# Nanobody mutations at the interface with a DUF86 domain-containing protein

The target is a DUF86 domain-containing protein from Gammaproteobacteria.

Target sequence: MPDSYYLSAIRLNAKTYQSELNELHDILAQRNLSTFEYRAAERALQVSIETAIGVAKHWAKSLSGMSPSEAYQAFEVISQHQHLNLEQLTNWRKVIGLRNALVHDYLNIDPNIVRSIIAQNYYQQIFDFITQGTRALESV

Starting nanobody, numbered sequentially: QLQLVESGGGLVQAGGSLRLSCTASGSLRLQGWFRQGPGKEREFVAVIYILFGATYYVDSVKGRFTISRDNAKNTLYLQMNSLKSEDTAVYYCAAVLRGLTPDEYWGKGTRVTVSS

In silico complex, binder last:
């Protein structure tokens, strides 16, 4: 089980990442992002998703006794224990796919996908999950 | 008009360290570093979000490079440790002002050469 210092650090970092994506959301209501802002947004999304995956792996381990090696497998375990419904699990497959695309230097992501995720608040599900998962890990 | 003044480039041996600095004034939202190696496109290196302080890096420099900012001096730093020949590039400081315009500003660049 992760200790309380780890969980506190995750919550603080997640709050910071969420605040930065919220600011980008507000900017996108008024104007498009500059080239520099867009590259920074890609990194903010990547790190946010990676944080959620880390939480998912710890949480899946606490439920099943085994640490999943693959990101999606962690979310499957959590769903099998009824903490995510099928719609949420399906959405996480898409979110993990986005992280994989953001990590590969040679992949060209359509910038409109990233802008849409931010403009439409779709990134909020990442932070909802981190909150849920860190609370579950704290209570065991 | 925002002015970006870079310094700290030079020749350094592989495995060595170098610190770049960039002064900028104004109400900034983002400040960061890009680089362009020989025959390559300009690539993102690192960024700091001024208000919330979060830092982000390209994977190839994680654990070796540290971005930081001295808000009192309006100075951005890039501490580069464990330098490799593939880090050879012109390093550019970049910034985005806070506000409604998407204007971004770029320095003239400072050359870093890593010899083996």
């Amino acid at each position: 089980m992760p200790d309380s210092y780890y969980l506190s650090a995750i919550r603080l970092n997640a709050k910071t990442y969420q605040s930065e994506l919220n600011e980008l959301h507000d900017i996108l209501a008024q104007r498009n992002l500059s080239t520099f802002e867009y590259r920074a947004a890609e990194r903010a999304l990547q790190v946010s998703i990676e944080t959620a995956i880390g939480v998912a792996k710890h949480w899946a381990k606490s439920l099943s006794g085994m640490s999943p090696s693959e990101a999606y497998q962690a979310f499957e375990v959590i769903s099998q224990h009824q903490h995510l419904n099928l719609e949420q699990l399906t959405n996480w497959r898409k979110v993990i796919g986005l992280r994989n695309a953001l990590v590969h230097d040679y992949l060209n992501i359509d910038p409109n996908i990233v802008r849409s995720i931010i403009a439409q608040n779709y990134y909020q599900q990442i932070f909802d999950f981190i909150t849920q998962g860190t609370r579950a890990l704290e209570s065991v | 008009q925002l002015q970006l003044v870079e310094s700290g480039g030079g020749l350094v041996q592989a495995g060595g360290s170098l610190r770049l600095s960039c002064t900028a004034s104004g109400s900034l939202r983002l400040q960061g570093w890009f680089r362009q190696g020989p025959g390559k496109e300009r690539e993102f290196v690192a960024v700091i979000y001024i208000l919330f302080g979060a830092t982000y890096y390209v994977d190839s420099v994680k654990g070796r490079f540290t971005i930081s900012r001295d808000n009192a001096k309006n100075t951005l730093y890039l501490q580069m440790n464990s330098l490799k020949s593939e880090d050879t590039a012109v390093y550019y400081c970049a910034a985005v002002l806070r506000g409604l315009t998407p204007d971004e500003y770029w320095g003239k660049g400072t050359r870093v050469t890593v010899s083996s």

All structures and effects on binding described here are computed, not measured.

## The Glu20 helix and the Ser34–Glu37 segment

The first trial makes Tyr49→Phe in the binder, where the tyrosine rests against target Glu20 and Ala40. With this mutation in place, predicted binding rises, and the variant becomes the template, the best design so far. Phe49 keeps those contacts and adds target Leu24, while binder Arg29 loses its packing against target Glu37. A ring without the hydroxyl probably suits this partly nonpolar patch better.

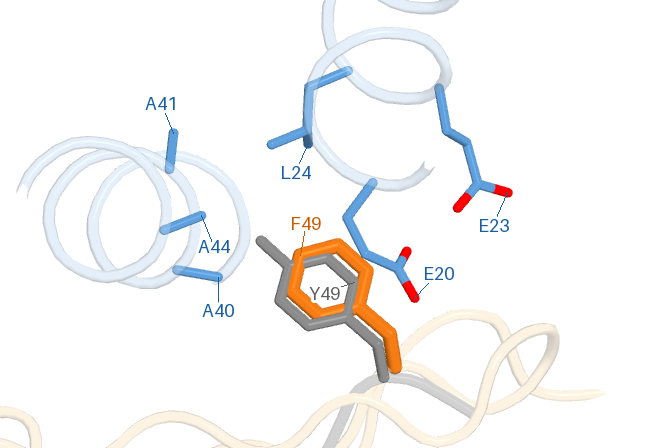
Tyr49→Phe near target Glu20, Leu24 and Ala40, with the old side chain in gray, the new one in orange and target residues in blue. Dashes in these pictures mark polar contacts in a single prediction; the description keeps to bonds found in a majority of the models.

Glu104→Asp shortens a binder side chain that hydrogen-bonds to the backbone of target Phe36. The mutation strengthens predicted binding and is carried forward. Asp104 bonds to target Ser34 and the backbone of Thr35 and Phe36, and packs against Phe36, although binder Arg98 loses its salt bridge to target Glu23. The shorter acid may sit better against the exposed backbone amides where this target helix begins.

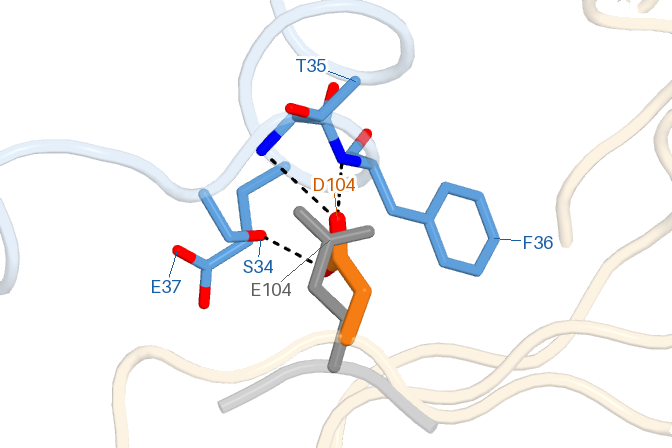
Glu104→Asp beside target Ser34, Thr35 and Phe36.

Phe52→Gly removes a binder ring lying against target Ser19 and Glu20. For predicted binding, the mutation is roughly neutral, and the template keeps Phe52. Glycine only grazes Glu20, and binder Ala54 and Tyr56 lose their hydrogen bonds to it, though Ala54 now packs against it. The ring appears to contribute little.

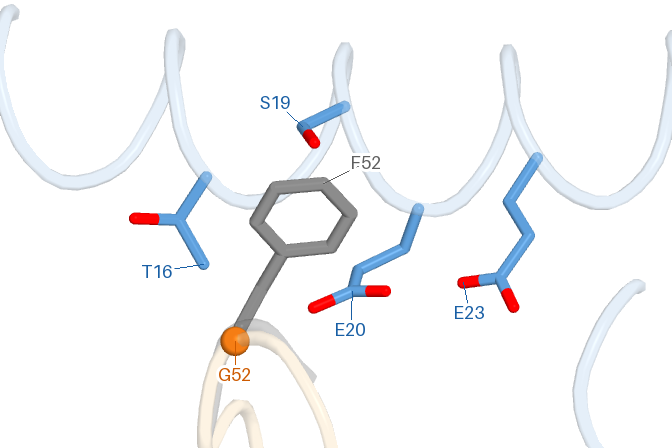
Phe52→Gly with target Ser19 and Glu20.

Val96→Ile enlarges a binder residue touching target Phe36 and Glu37. With isoleucine in place, predicted binding falls sharply, so Val96 stays. The new residue has the same partners, but binder Arg29 loses contact with target Ile27, and binder Ala54 loses its backbone hydrogen bond with target Glu20. The extra carbon may crowd a tight site and shift the binder.

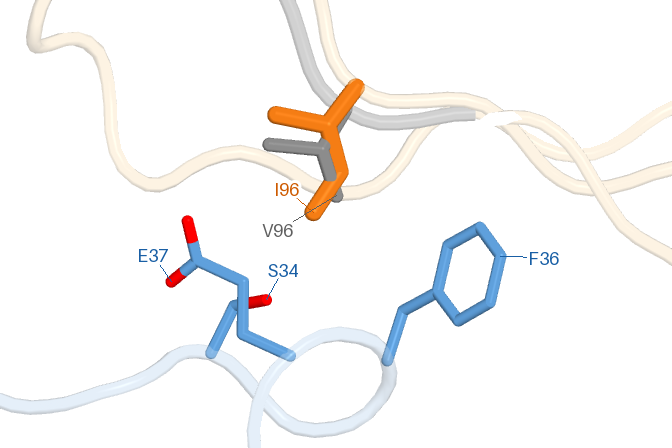
Val96→Ile with target Phe36 and Glu37.

Asp104→Asn removes the charge from the binder residue bonded to target Ser34, Thr35 and Phe36. It greatly weakens predicted binding and is not retained. Asparagine preserves the Ser34 and Phe36 contacts but loses the bond to the Thr35 backbone. Since the side chains are nearly identical in size, the site likely favors a carboxylate, which both accepts hydrogen bonds and complements the partial positive charge at a helix's start.

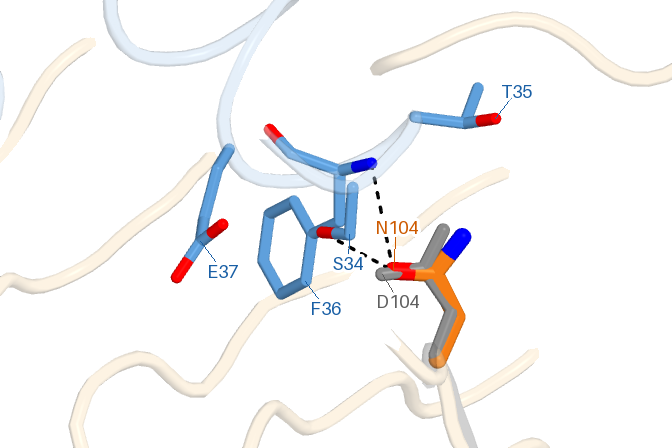
Asp104→Asn next to target Ser34, Thr35 and Phe36.

Phe49→Leu replaces the binder ring that contacts target Glu20, Leu24 and Ala40. The mutation is predicted to be detrimental to binding, and Phe49 remains. Leucine reaches only Glu20. Binder Val47 also parts from target Ala40, and binder Ala54 and Tyr56 lose their hydrogen bonds to Glu20. Nonpolar character alone seems insufficient without the ring's reach.

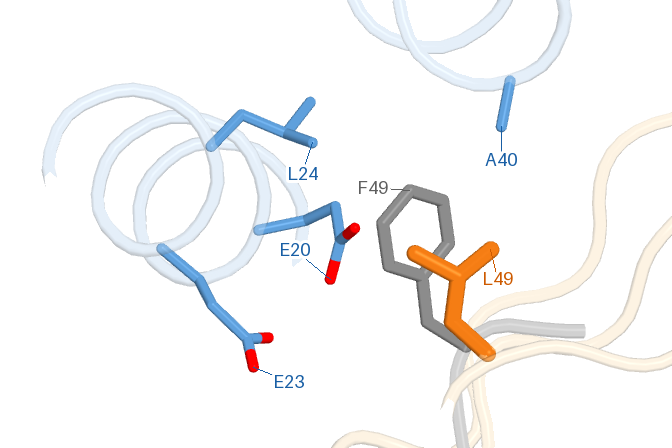
Phe49→Leu among target Glu20, Leu24 and Ala40.

## Glu23 and the helical face around Tyr17 and Ala40

Leu51→Arg alters a binder position with no consistent target contact. With arginine in place, modelled binding rises, and the mutation joins Phe49 and Asp104 in the template. Arg51 forms a salt bridge with target Glu23. Its length and positive charge probably let it engage an acidic surface that leucine leaves unused.

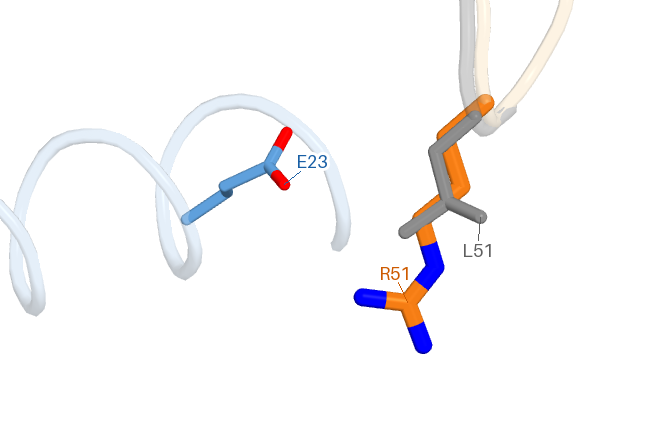
Leu51→Arg with target Glu23.

Tyr56→Arg replaces a binder ring that lies against target Tyr17, Glu20, Arg43, Ala44 and Val47 and hydrogen-bonds to Glu20. The mutation weakens predicted binding, so the template is unchanged. Arg56 forms a salt bridge with Glu20 and still touches target Tyr17, Arg43 and Val47, but not Ala44. The ion pair may not repay the lost packing and the cost of a positive charge beside Arg43.

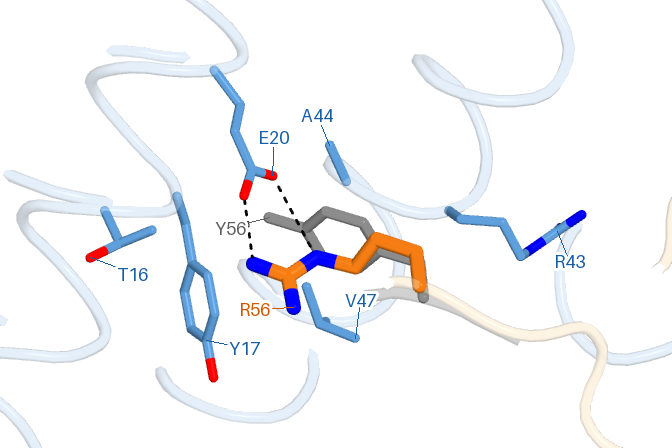
Tyr56→Arg among target Tyr17, Glu20, Arg43, Ala44 and Val47.

Val47→Tyr puts a ring where the binder's valine meets target Phe36 and Ala40. For computed binding, this is detrimental, and valine is kept. Tyr47 adds packing against target Glu20 and Arg43 and hydrogen bonds to Glu20 and the Ala40 backbone, while binder Ala54 and Thr55 gain contacts with target Tyr17. However, binder Phe34 and Phe44 separate from target Arg39, and binder Arg51 loses its salt bridge. The larger residue seems to gain its contacts at the expense of the wider fit.

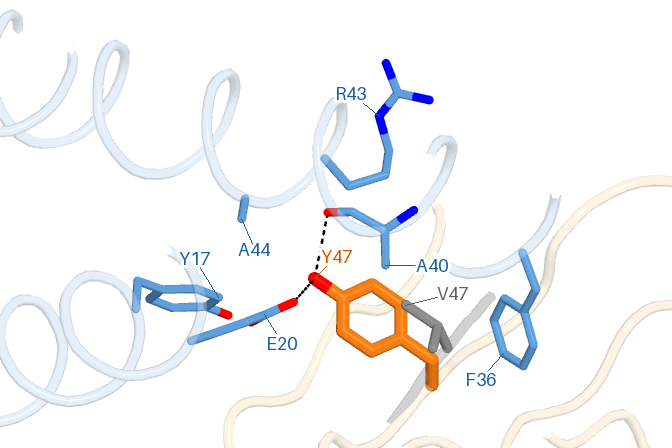
Val47→Tyr with target Glu20, Phe36, Ala40 and Arg43.

## The surfaces around Phe36 and Glu20

Asp104→Glu restores the starting residue where the binder's aspartate bonds to target Ser34, Thr35 and Phe36. With glutamate back, predicted binding falls, and the template retains Asp104. Glu104 bonds to Ser34 and the Phe36 backbone but misses Thr35. Because the charge is unchanged, side-chain length is the likely cause.

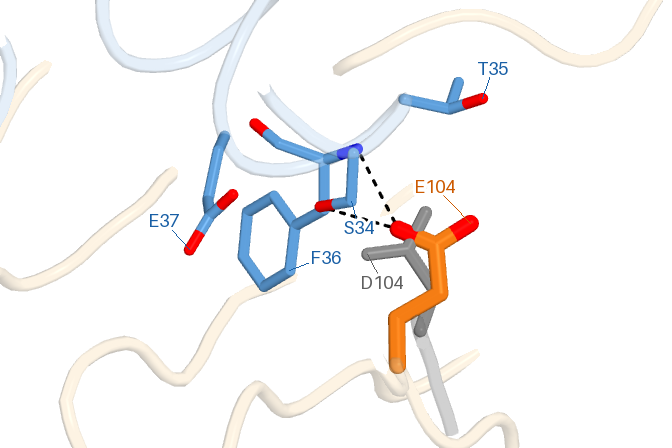
Asp104→Glu beside target Ser34, Thr35 and Phe36.

Tyr56→Leu exchanges the binder ring that bonds to target Glu20 and covers target Tyr17, Arg43, Ala44 and Val47. It leaves predicted binding about unchanged, and Tyr56 stays. Leucine keeps all these partners except Glu20, which instead gains backbone hydrogen bonds with binder Phe52 and Gly53. Binder Arg51 loses its salt bridge. Together with the arginine variant, this suggests that uncharged packing matters more at position 56 than a direct bond to Glu20.

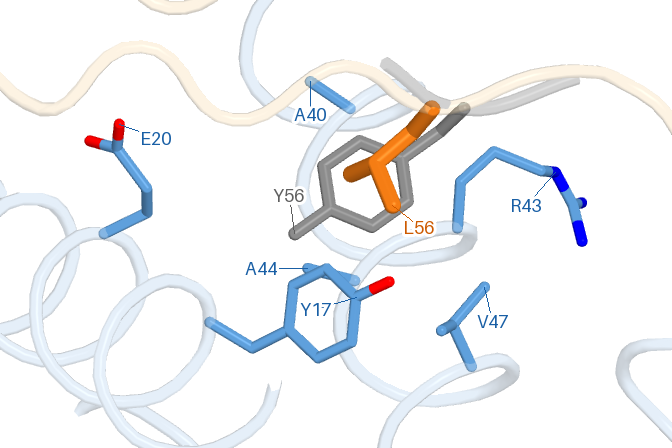
Tyr56→Leu among target Tyr17, Glu20, Arg43, Ala44 and Val47.

Leu30→Tyr enlarges a binder side chain seated against target Phe36 and Glu37. The mutation is strongly detrimental to predicted binding and is dropped. Tyr30 keeps those contacts, extends to target Leu24 and Ala40, and hydrogen-bonds to Glu20. Meanwhile, binder Phe49 loses Leu24 and Ala40, and binder Phe52 loses Glu20. The tyrosine apparently competes with Phe49 for the same patch.

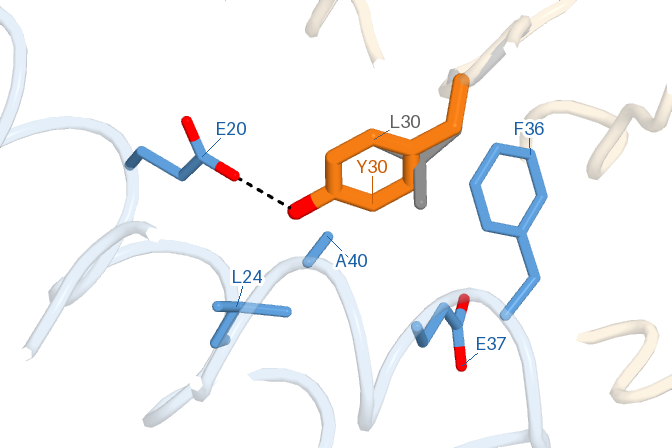
Leu30→Tyr with target Glu20, Leu24, Phe36, Glu37 and Ala40.

Asp104→His substitutes an imidazole for the binder carboxylate bonded to target Ser34, Thr35 and Phe36. With histidine in place, modelled binding falls steeply, and aspartate is kept. His104 rests against Thr35 and Phe36 without hydrogen bonds, and binder Tyr56 disengages from target Glu20. Packing alone seems unable to replace the polar interactions.

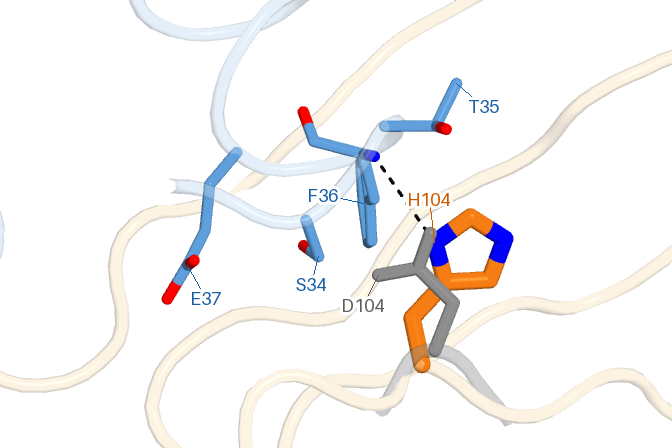
Asp104→His near target Ser34, Thr35 and Phe36.

Asp104→Gly deletes the binder side chain that holds this same Ser34–Phe36 stretch of the target. It greatly weakens predicted binding, leaving the template as it was. Glycine makes only marginal contact with Ser34, and binder Arg51 loses its salt bridge. As glycine adds no bulk, the loss probably reflects the missing carboxylate rather than crowding.

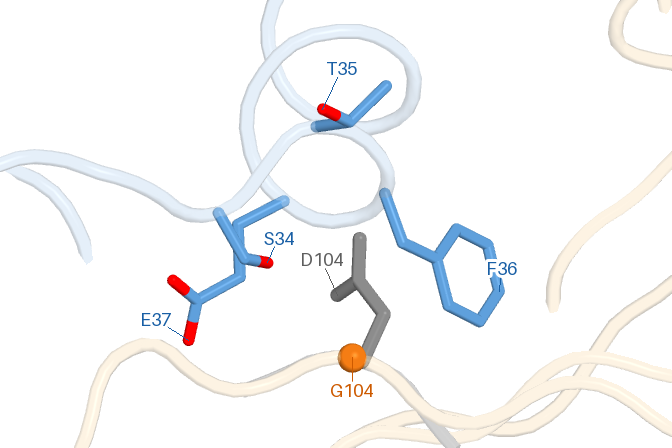
Asp104→Gly alongside target Ser34, Thr35 and Phe36.

Phe52→Asn places a small polar group where the binder's ring touches target Ser19 and Glu20. For predicted binding, the mutation is essentially neutral, and it is not adopted. Asn52 hydrogen-bonds to Glu20, binder Arg51 gains a bond to Ser19, and binder Ala54 packs against Glu20. As with glycine, the position appears tolerant of change.

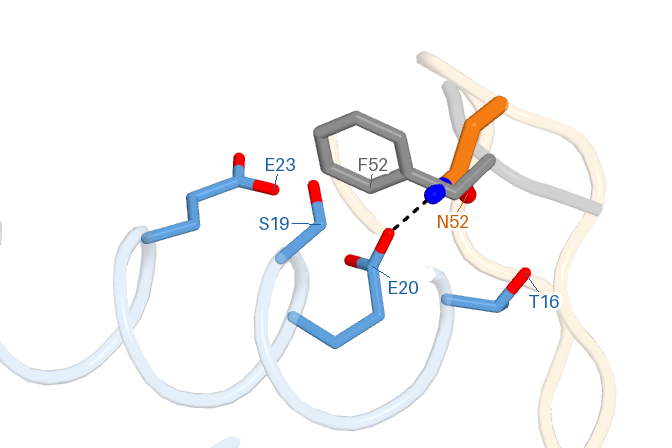
Phe52→Asn with target Ser19 and Glu20.

## The whole interface

The best design overall carries Tyr49→Phe + Leu51→Arg + Glu104→Asp. It is predicted to bind far better than the starting nanobody, and its interface is modelled with confidence.

Final sequence: QLQLVESGGGLVQAGGSLRLSCTASGSLRLQGWFRQGPGKEREFVAVIFIRFGATYYVDSVKGRFTISRDNAKNTLYLQMNSLKSEDTAVYYCAAVLRGLTPDDYWGKGTRVTVSS

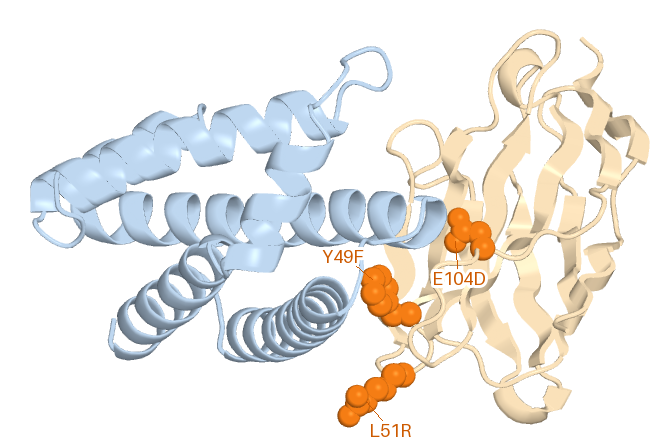
The final complex, with the target in pale blue, the binder in pale orange, and binder Phe49, Arg51 and Asp104 side chains as orange spheres.

The predictions favor a short acid at binder position 104, bonded to target Ser34 and the backbone of Thr35 and Phe36. Glutamate serves less well, and asparagine, histidine and glycine far less well. They also favor a nonpolar aromatic ring at position 49, over target Leu24 and Ala40, and arginine at position 51, within reach of target Glu23. Position 56 suits an uncharged packing residue, either tyrosine or leucine, rather than arginine, whereas position 52 accepts phenylalanine, glycine and asparagine about equally.

Around target Phe36, the predictions favor keeping the binder's aliphatic Leu30, Val47 and Val96. Extra bulk there is best avoided: each larger replacement tried lowers predicted binding and disturbs contacts elsewhere, even when it makes new ones of its own.